# Mutations at the interface of an antibody Fv and a four helix bundle protein

The target is a four helix bundle protein from the Bacteroidota/Chlorobiota group.

Target sequence: MAESIIAVKSYSFALRMIKLYKHLQKEQREFYVLTKQVLRSGTSIGANVEEALGSPSGADFRNKLTVALKEARETSYWLRLLKDSEIISLTSFNSIHAECQELIKILKSIILTSKKNDKKGLTPSTQDSELKTQD

Starting Fv: VH: EVQLVQSGAEVKKPGESLKISCKGSGYDFSSSVLGWVRQMPGKGLEWMGMINPVSSETYYSEKFKVQVTISADKSISTAYLQWSSLKASDTAMYYCARVVPKGFVAVYYWGQGTLVTVSS VL: DIVMTQTPLSLSVTPGQPASISCRSSQSSRGISSSSYLHWYLQKPGQSPQLLIYEASNRESGVPDRFSGSGSGTDFTLKISRVEAEDVGVYYCMQRGPSSDTFGQGTKVEIK

All structures and binding outcomes here come from computation, with no experimental measurement behind them.

## CDR-L1 and the central contacts

Trial 1 introduces G31T/I32S in the light chain (LC; HC is the heavy chain, and each is numbered sequentially). The LC G31 backbone hydrogen-bonds to target Q28, and LC I32 rests against target I87. The variant ranks higher and becomes the reference, the design on which further trials build. LC T31 now meets target S89, LC S32 has no stable partner, and HC Y59 loses its bond to target N94. The loop may sit more comfortably, but neither mutation can be credited alone.

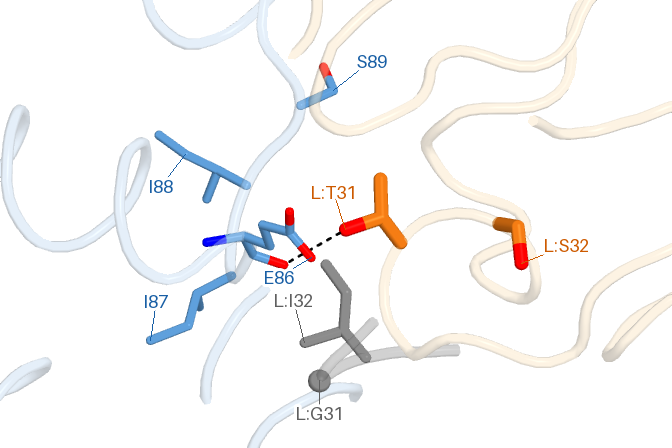
LC G31T/I32S near target E86, I87, I88 and S89, with the old binder laid onto the new pose, old side chains gray, new ones orange and target residues blue. Only one of the repeated predictions is pictured each time, with dashes for its possible hydrogen bonds; the text counts only contacts that most of the models share.

Trial 2 combines HC N52D/F104Y with LC R96Y. HC N52 hydrogen-bonds to target N94, HC F104 covers a patch including target K19, L20 and H23, and LC R96 lies against target S89 and T91. The combination is predicted to be neutral and is not kept. The tyrosines preserve most of the old contacts, but HC D52 and V54 disengage. A restored bond from HC Y59 to target N94 may partly compensate.

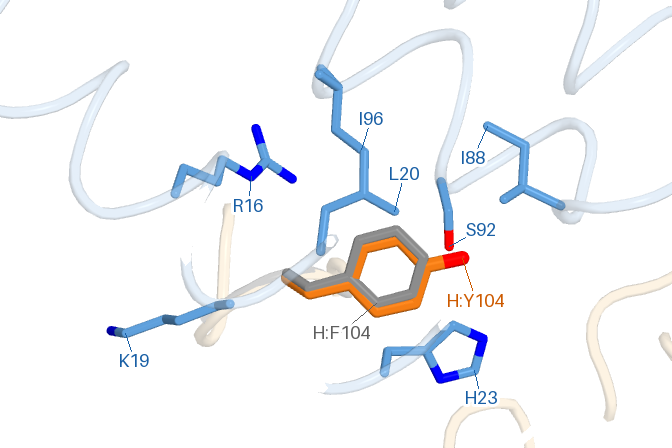
HC F104Y among target R16, K19, L20, H23, I88, S92 and I96.

## Loops around target R16, L90 and N94

Trial 3 makes HC P101M and LC G97A/S99T. HC P101 contacts target R16, the LC G97 backbone hydrogen-bonds to that of target L90, and LC S99 grazes the same leucine. These mutations are expected to hurt greatly, and the reference stays. No reliable binding arrangement emerges. Replacing a proline and a glycine may disturb loop shapes that the interface needs.

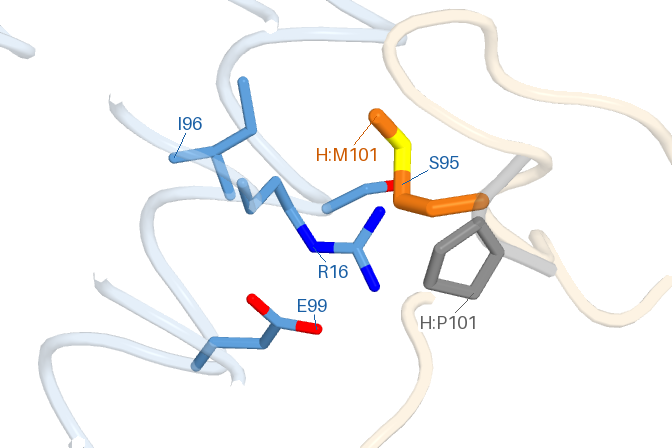
HC P101M with target R16, S95, I96 and E99.

Trial 4 makes HC P53L and LC S29N/S99N. Of the old residues, only LC S99 reaches the target, lightly at L90. The variant is expected to be a stronger binder and becomes the reference. The new side chains add only a faint contact between LC N99 and target E86. However, HC S31 gains a hydrogen bond to target E102, and HC V54 gains packing and a backbone bond with target K105. The benefit may therefore be indirect, perhaps through a reshaped CDR-H2.

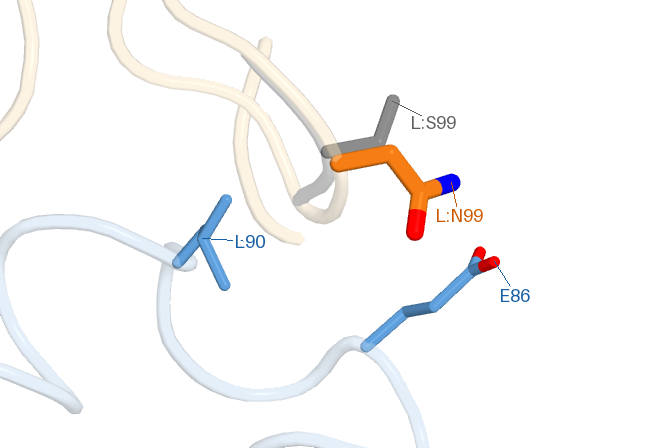
LC S99N beside target E86 and L90.

Trial 5 joins HC A106H to LC R30N/S34N. HC A106 skims target R16, S92 and S95, LC R30 skims target Q28, E86 and I87, and LC S34 hydrogen-bonds to target E27. The variant ranks far lower and is dropped. HC H106 bonds to target S92, but the E27 bond disappears, as do the bonds gained by HC S31 and V54. The larger histidine may shift the heavy chain, although the loosened CDR-L1 could also be responsible.

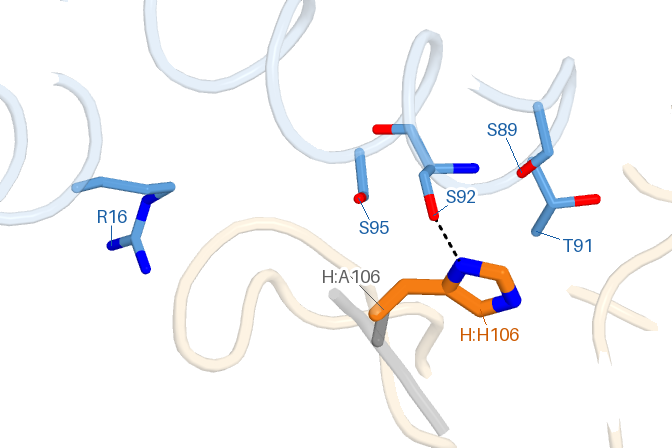
HC A106H with target R16, S89, T91, S92 and S95.

Trial 6 tests HC V105H, where the valine backbone hydrogen-bonds to target R16. Predicted affinity is essentially unchanged, and valine stays. Histidine keeps that bond and reaches target H23, while LC Y37 loses contact with target I88. A bond made through the backbone plausibly leaves some freedom in the side chain.

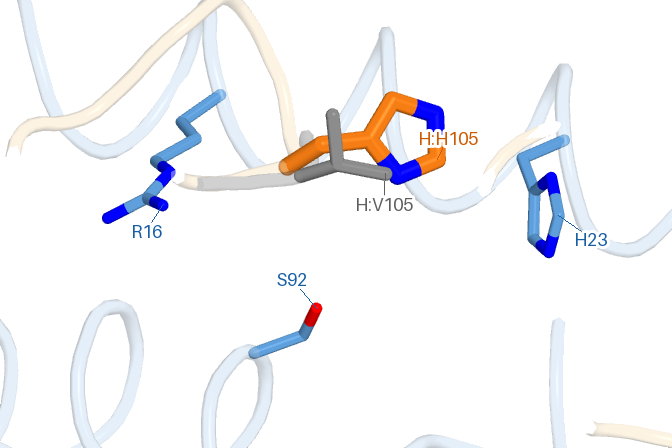
HC V105H near target R16, H23 and S92.

Trial 7 pairs HC N52H with LC S34Y, replacing residues that hydrogen-bond to target N94 and E27, respectively. The pair is predicted to be strongly deleterious and is discarded. The Fv can no longer be placed with confidence. One or both rings may be too bulky for sites that held small polar groups.

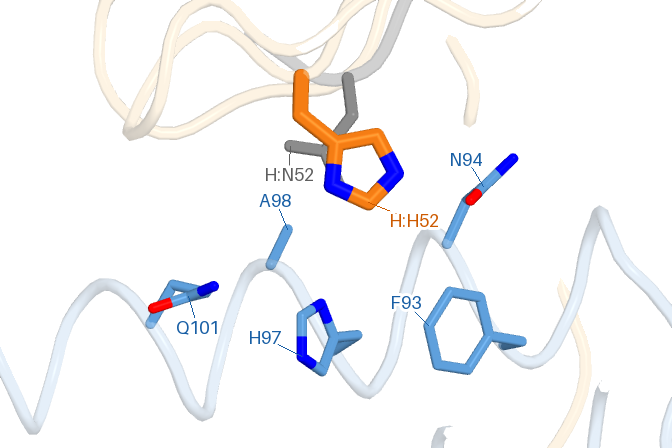
HC N52H with target F93, N94, H97, A98 and Q101.

## CDR-L3 and CDR-H3

Trial 8 makes LC R96Q, at an arginine lying against target S89 and T91. The mutation is expected to enhance affinity and enters the reference. Glutamine retains the T91 contact, and HC N52 gains a bond to the target N94 backbone. The HC F104 backbone switches its bond from target R16 to S92, while HC V99 leaves target T91. A shorter, uncharged side chain probably suits this uncharged patch better.

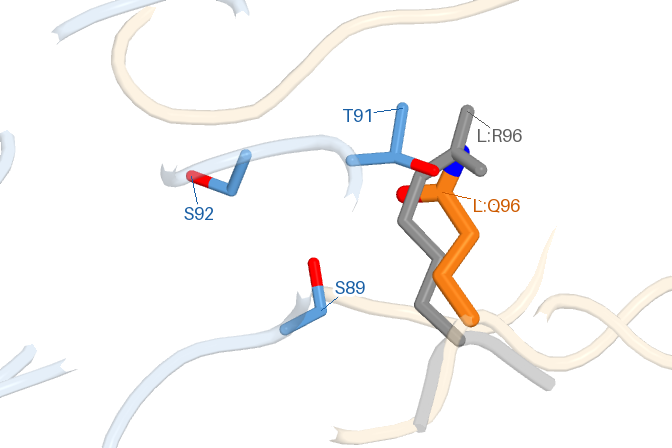
LC R96Q beside target S89, T91 and S92.

Trial 9 tests HC P101W, at the proline resting on target R16. This is expected to reduce affinity, so proline stays. Tryptophan still meets R16 and nearby packing increases, but the backbone bonds from HC F104 to target S92 and from HC V105 to target R16 are lost. Proline may hold CDR-H3 in a shape that supports those bonds.

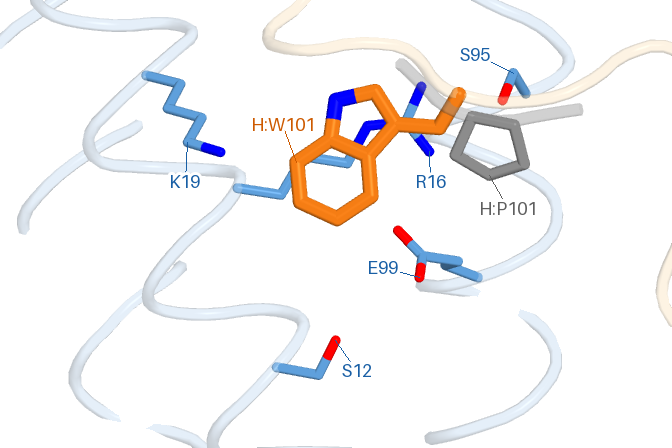
HC P101W with target S12, R16, K19, S95 and E99.

Trial 10 makes LC S100A, where serine only brushes target L90. The variant ranks level with the reference and is not adopted. Alanine makes the same marginal contact, suggesting that the hydroxyl contributes little.

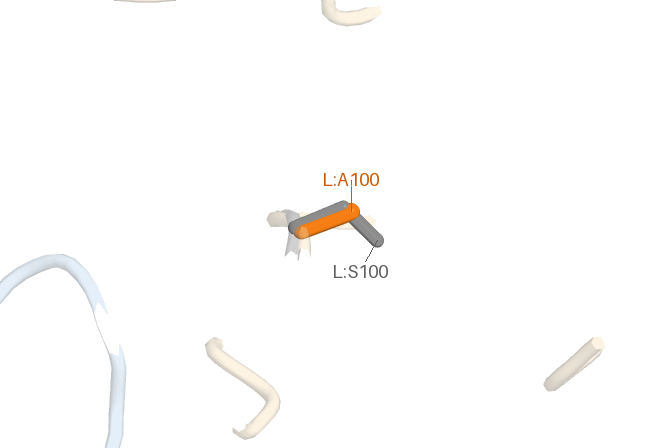
LC S100A, with no target residue close enough to be drawn.

Trial 11 tests LC D101Q, at an aspartate hydrogen-bonded to target T91. The mutation is predicted to be neutral, and aspartate stays. Glutamine forms the bond too, so a polar partner for the threonine seems sufficient without a negative charge.

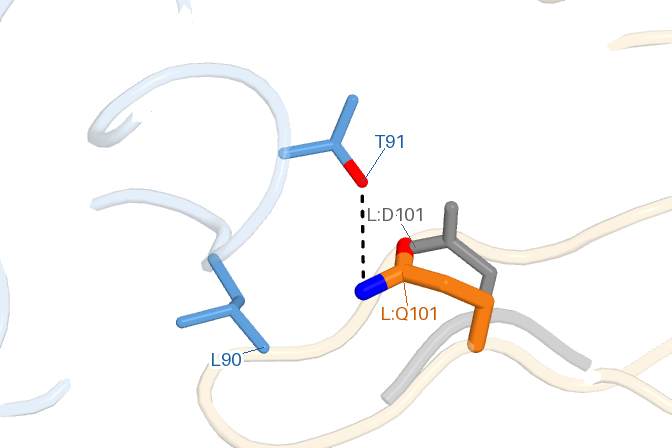
LC D101Q beside target L90 and T91.

## The light-chain rim near target H23 and E86

Trial 12 combines HC L34M with LC S32L/N99R. HC L34 and LC S32 lack lasting target contacts, while LC N99 hydrogen-bonds to target E86. The set is expected neither to help nor to hurt and is left out. HC M34 remains out of contact, LC L32 settles against target I88 and S89, and LC R99 forms a salt bridge with target E86. These added contacts do not explain the unchanged ranking.

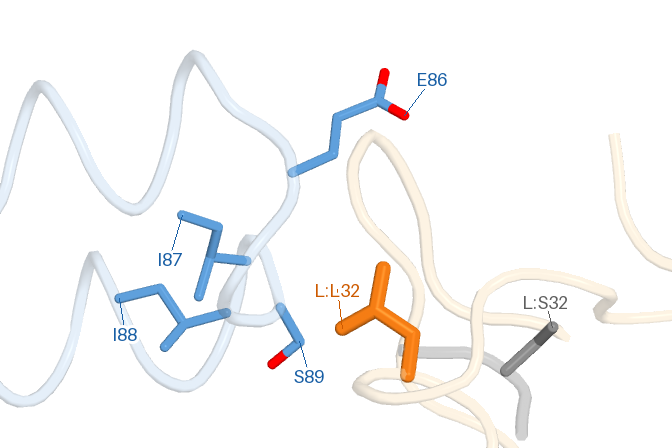
LC S32L near target E86, I87, I88 and S89.

Trial 13 makes LC S36Q/N99M, at residues hydrogen-bonded to target H23 and E86, respectively. The variant ranks about the same, and the reference stands. Glutamine keeps the H23 bond and adds packing, whereas methionine cannot keep the E86 bond. A new bond from LC T31 to the target E86 backbone may offset that loss.

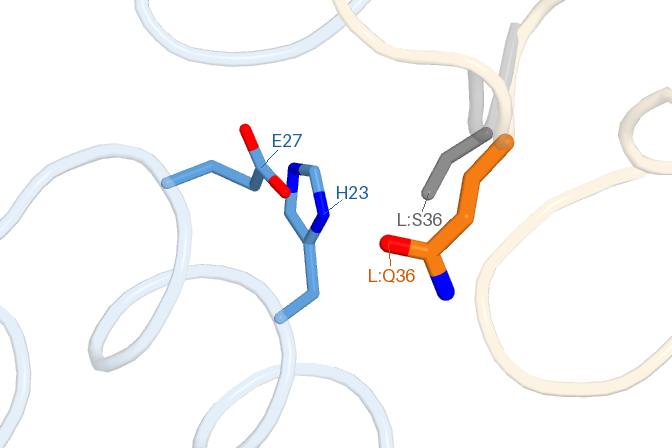
LC S36Q with target H23 and E27.

## Side chains around the target T91–S95 stretch

Trial 14 pairs HC A106L with LC Q96H. The alanine lightly touches target R16, T91 and S95, and the glutamine contacts target T91. The variant is expected to be a weaker binder and is set aside. Histidine keeps the T91 contact and leucine presses against target T91, S92 and S95, but HC G103, F104 and V105 lose their backbone bonds to the target. Both larger residues tried at HC 106 appear in lower-ranked designs, which suggests crowding, though neither is tested alone.

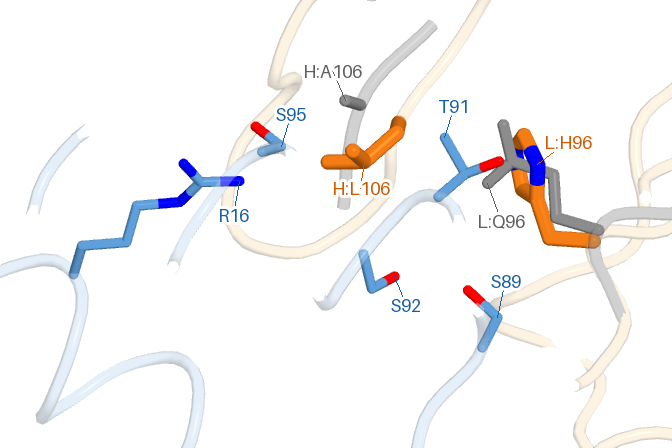
HC A106L and LC Q96H with target R16, S89, T91, S92 and S95.

Trial 15 makes LC Q96L, again replacing the glutamine against target T91. Affinity is expected to stay about the same, and glutamine is retained. Leucine also contacts T91, and the HC F104 backbone bond returns from target S92 to R16. The earlier gain at LC 96 thus probably owes more to removing arginine than to the amide or the S92 bond.

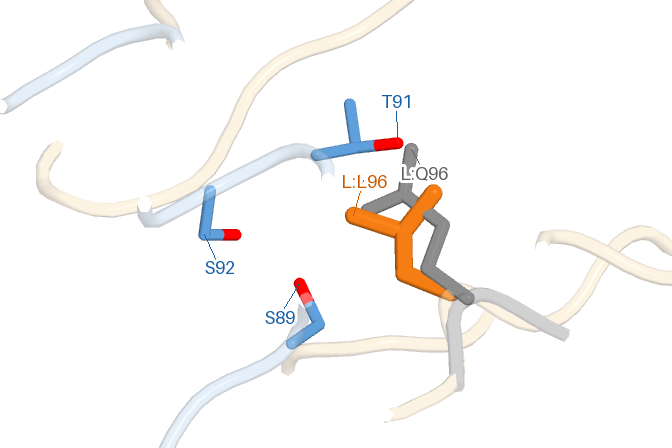
LC Q96L beside target S89, T91 and S92.

Trial 16 introduces HC V33Y/S55A/F104L. HC V33 touches target N94, HC S55 has no stable partner, and HC F104 spans target K19, L20 and H23 while its backbone bonds to target S92. The set is expected to reduce affinity sharply and is not kept. Tyrosine adds target S95 and alanine grazes target Q101, but leucine retains only target H23, and HC N52 loses its bond to the target N94 backbone. Loss of the broad aromatic ring is a plausible cause, although bulk at HC 33 may contribute.

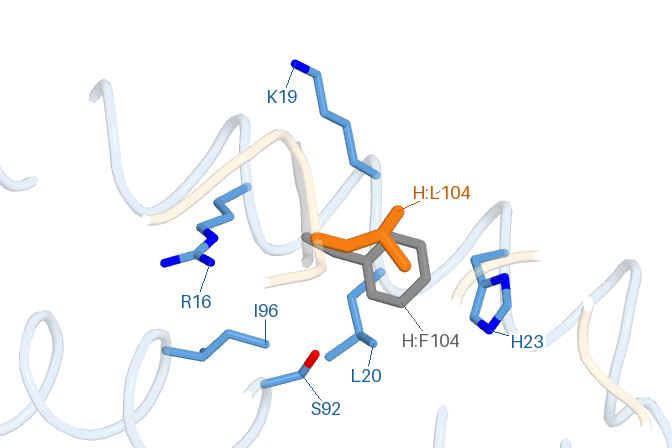
HC F104L among target R16, K19, L20, H23, S92 and I96.

## The assembled interface

The best design comes from trial 8 and ranks far higher than the start, with a confidently predicted interface. It carries HC P53L and LC S29N/G31T/I32S/R96Q/S99N.

Final Fv: VH: EVQLVQSGAEVKKPGESLKISCKGSGYDFSSSVLGWVRQMPGKGLEWMGMINLVSSETYYSEKFKVQVTISADKSISTAYLQWSSLKASDTAMYYCARVVPKGFVAVYYWGQGTLVTVSS VL: DIVMTQTPLSLSVTPGQPASISCRSSQSNRTSSSSSYLHWYLQKPGQSPQLLIYEASNRESGVPDRFSGSGSGTDFTLKISRVEAEDVGVYYCMQQGPNSDTFGQGTKVEIK

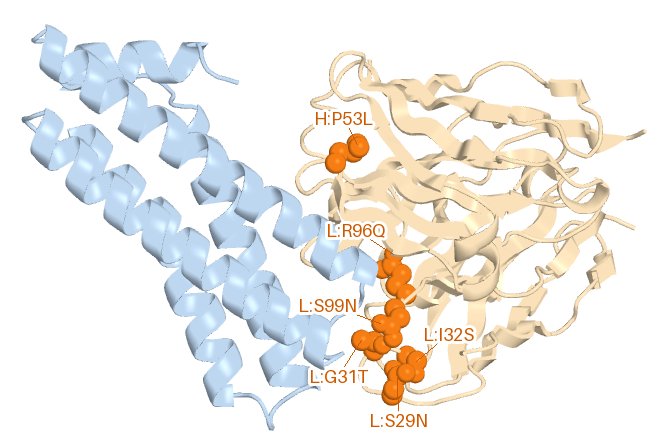
The whole final complex, with the target pale blue, the binder pale orange and side chains that differ from the start as orange spheres.

The predictions favor a CDR-H3 that lays an aromatic side chain at HC 104 across target K19, L20 and H23, and offers the backbone of HC 103 and 105 to target R16. Proline at HC 101 and probably a small residue at HC 106 support this arrangement.

At target T91, they favor uncharged glutamine or leucine at LC 96 and accept either aspartate or glutamine as the hydrogen-bonding partner at LC 101. The best design also keeps the LC G97 backbone bond to target L90, hydrophobic packing from HC W47, M50 and Y59 on that leucine, and compact HC V33 and N52 at target N94. HC S31 and V54 extend the interface to target E102 and K105, while LC Y37 spans target H23, I88 and S89. LC 32, 36, 99 and 100 and HC 105 tolerate some variety.

The predictions argue against arginine at LC 96 and tryptophan at HC 101. Less directly, because the mutations come in groups, they disfavor added bulk at HC 33, 52 or 106, replacing LC S34 or G97, and removing the ring at HC 104. Extra packing is not expected to help when it costs the CDR-H3 backbone its hydrogen bonds.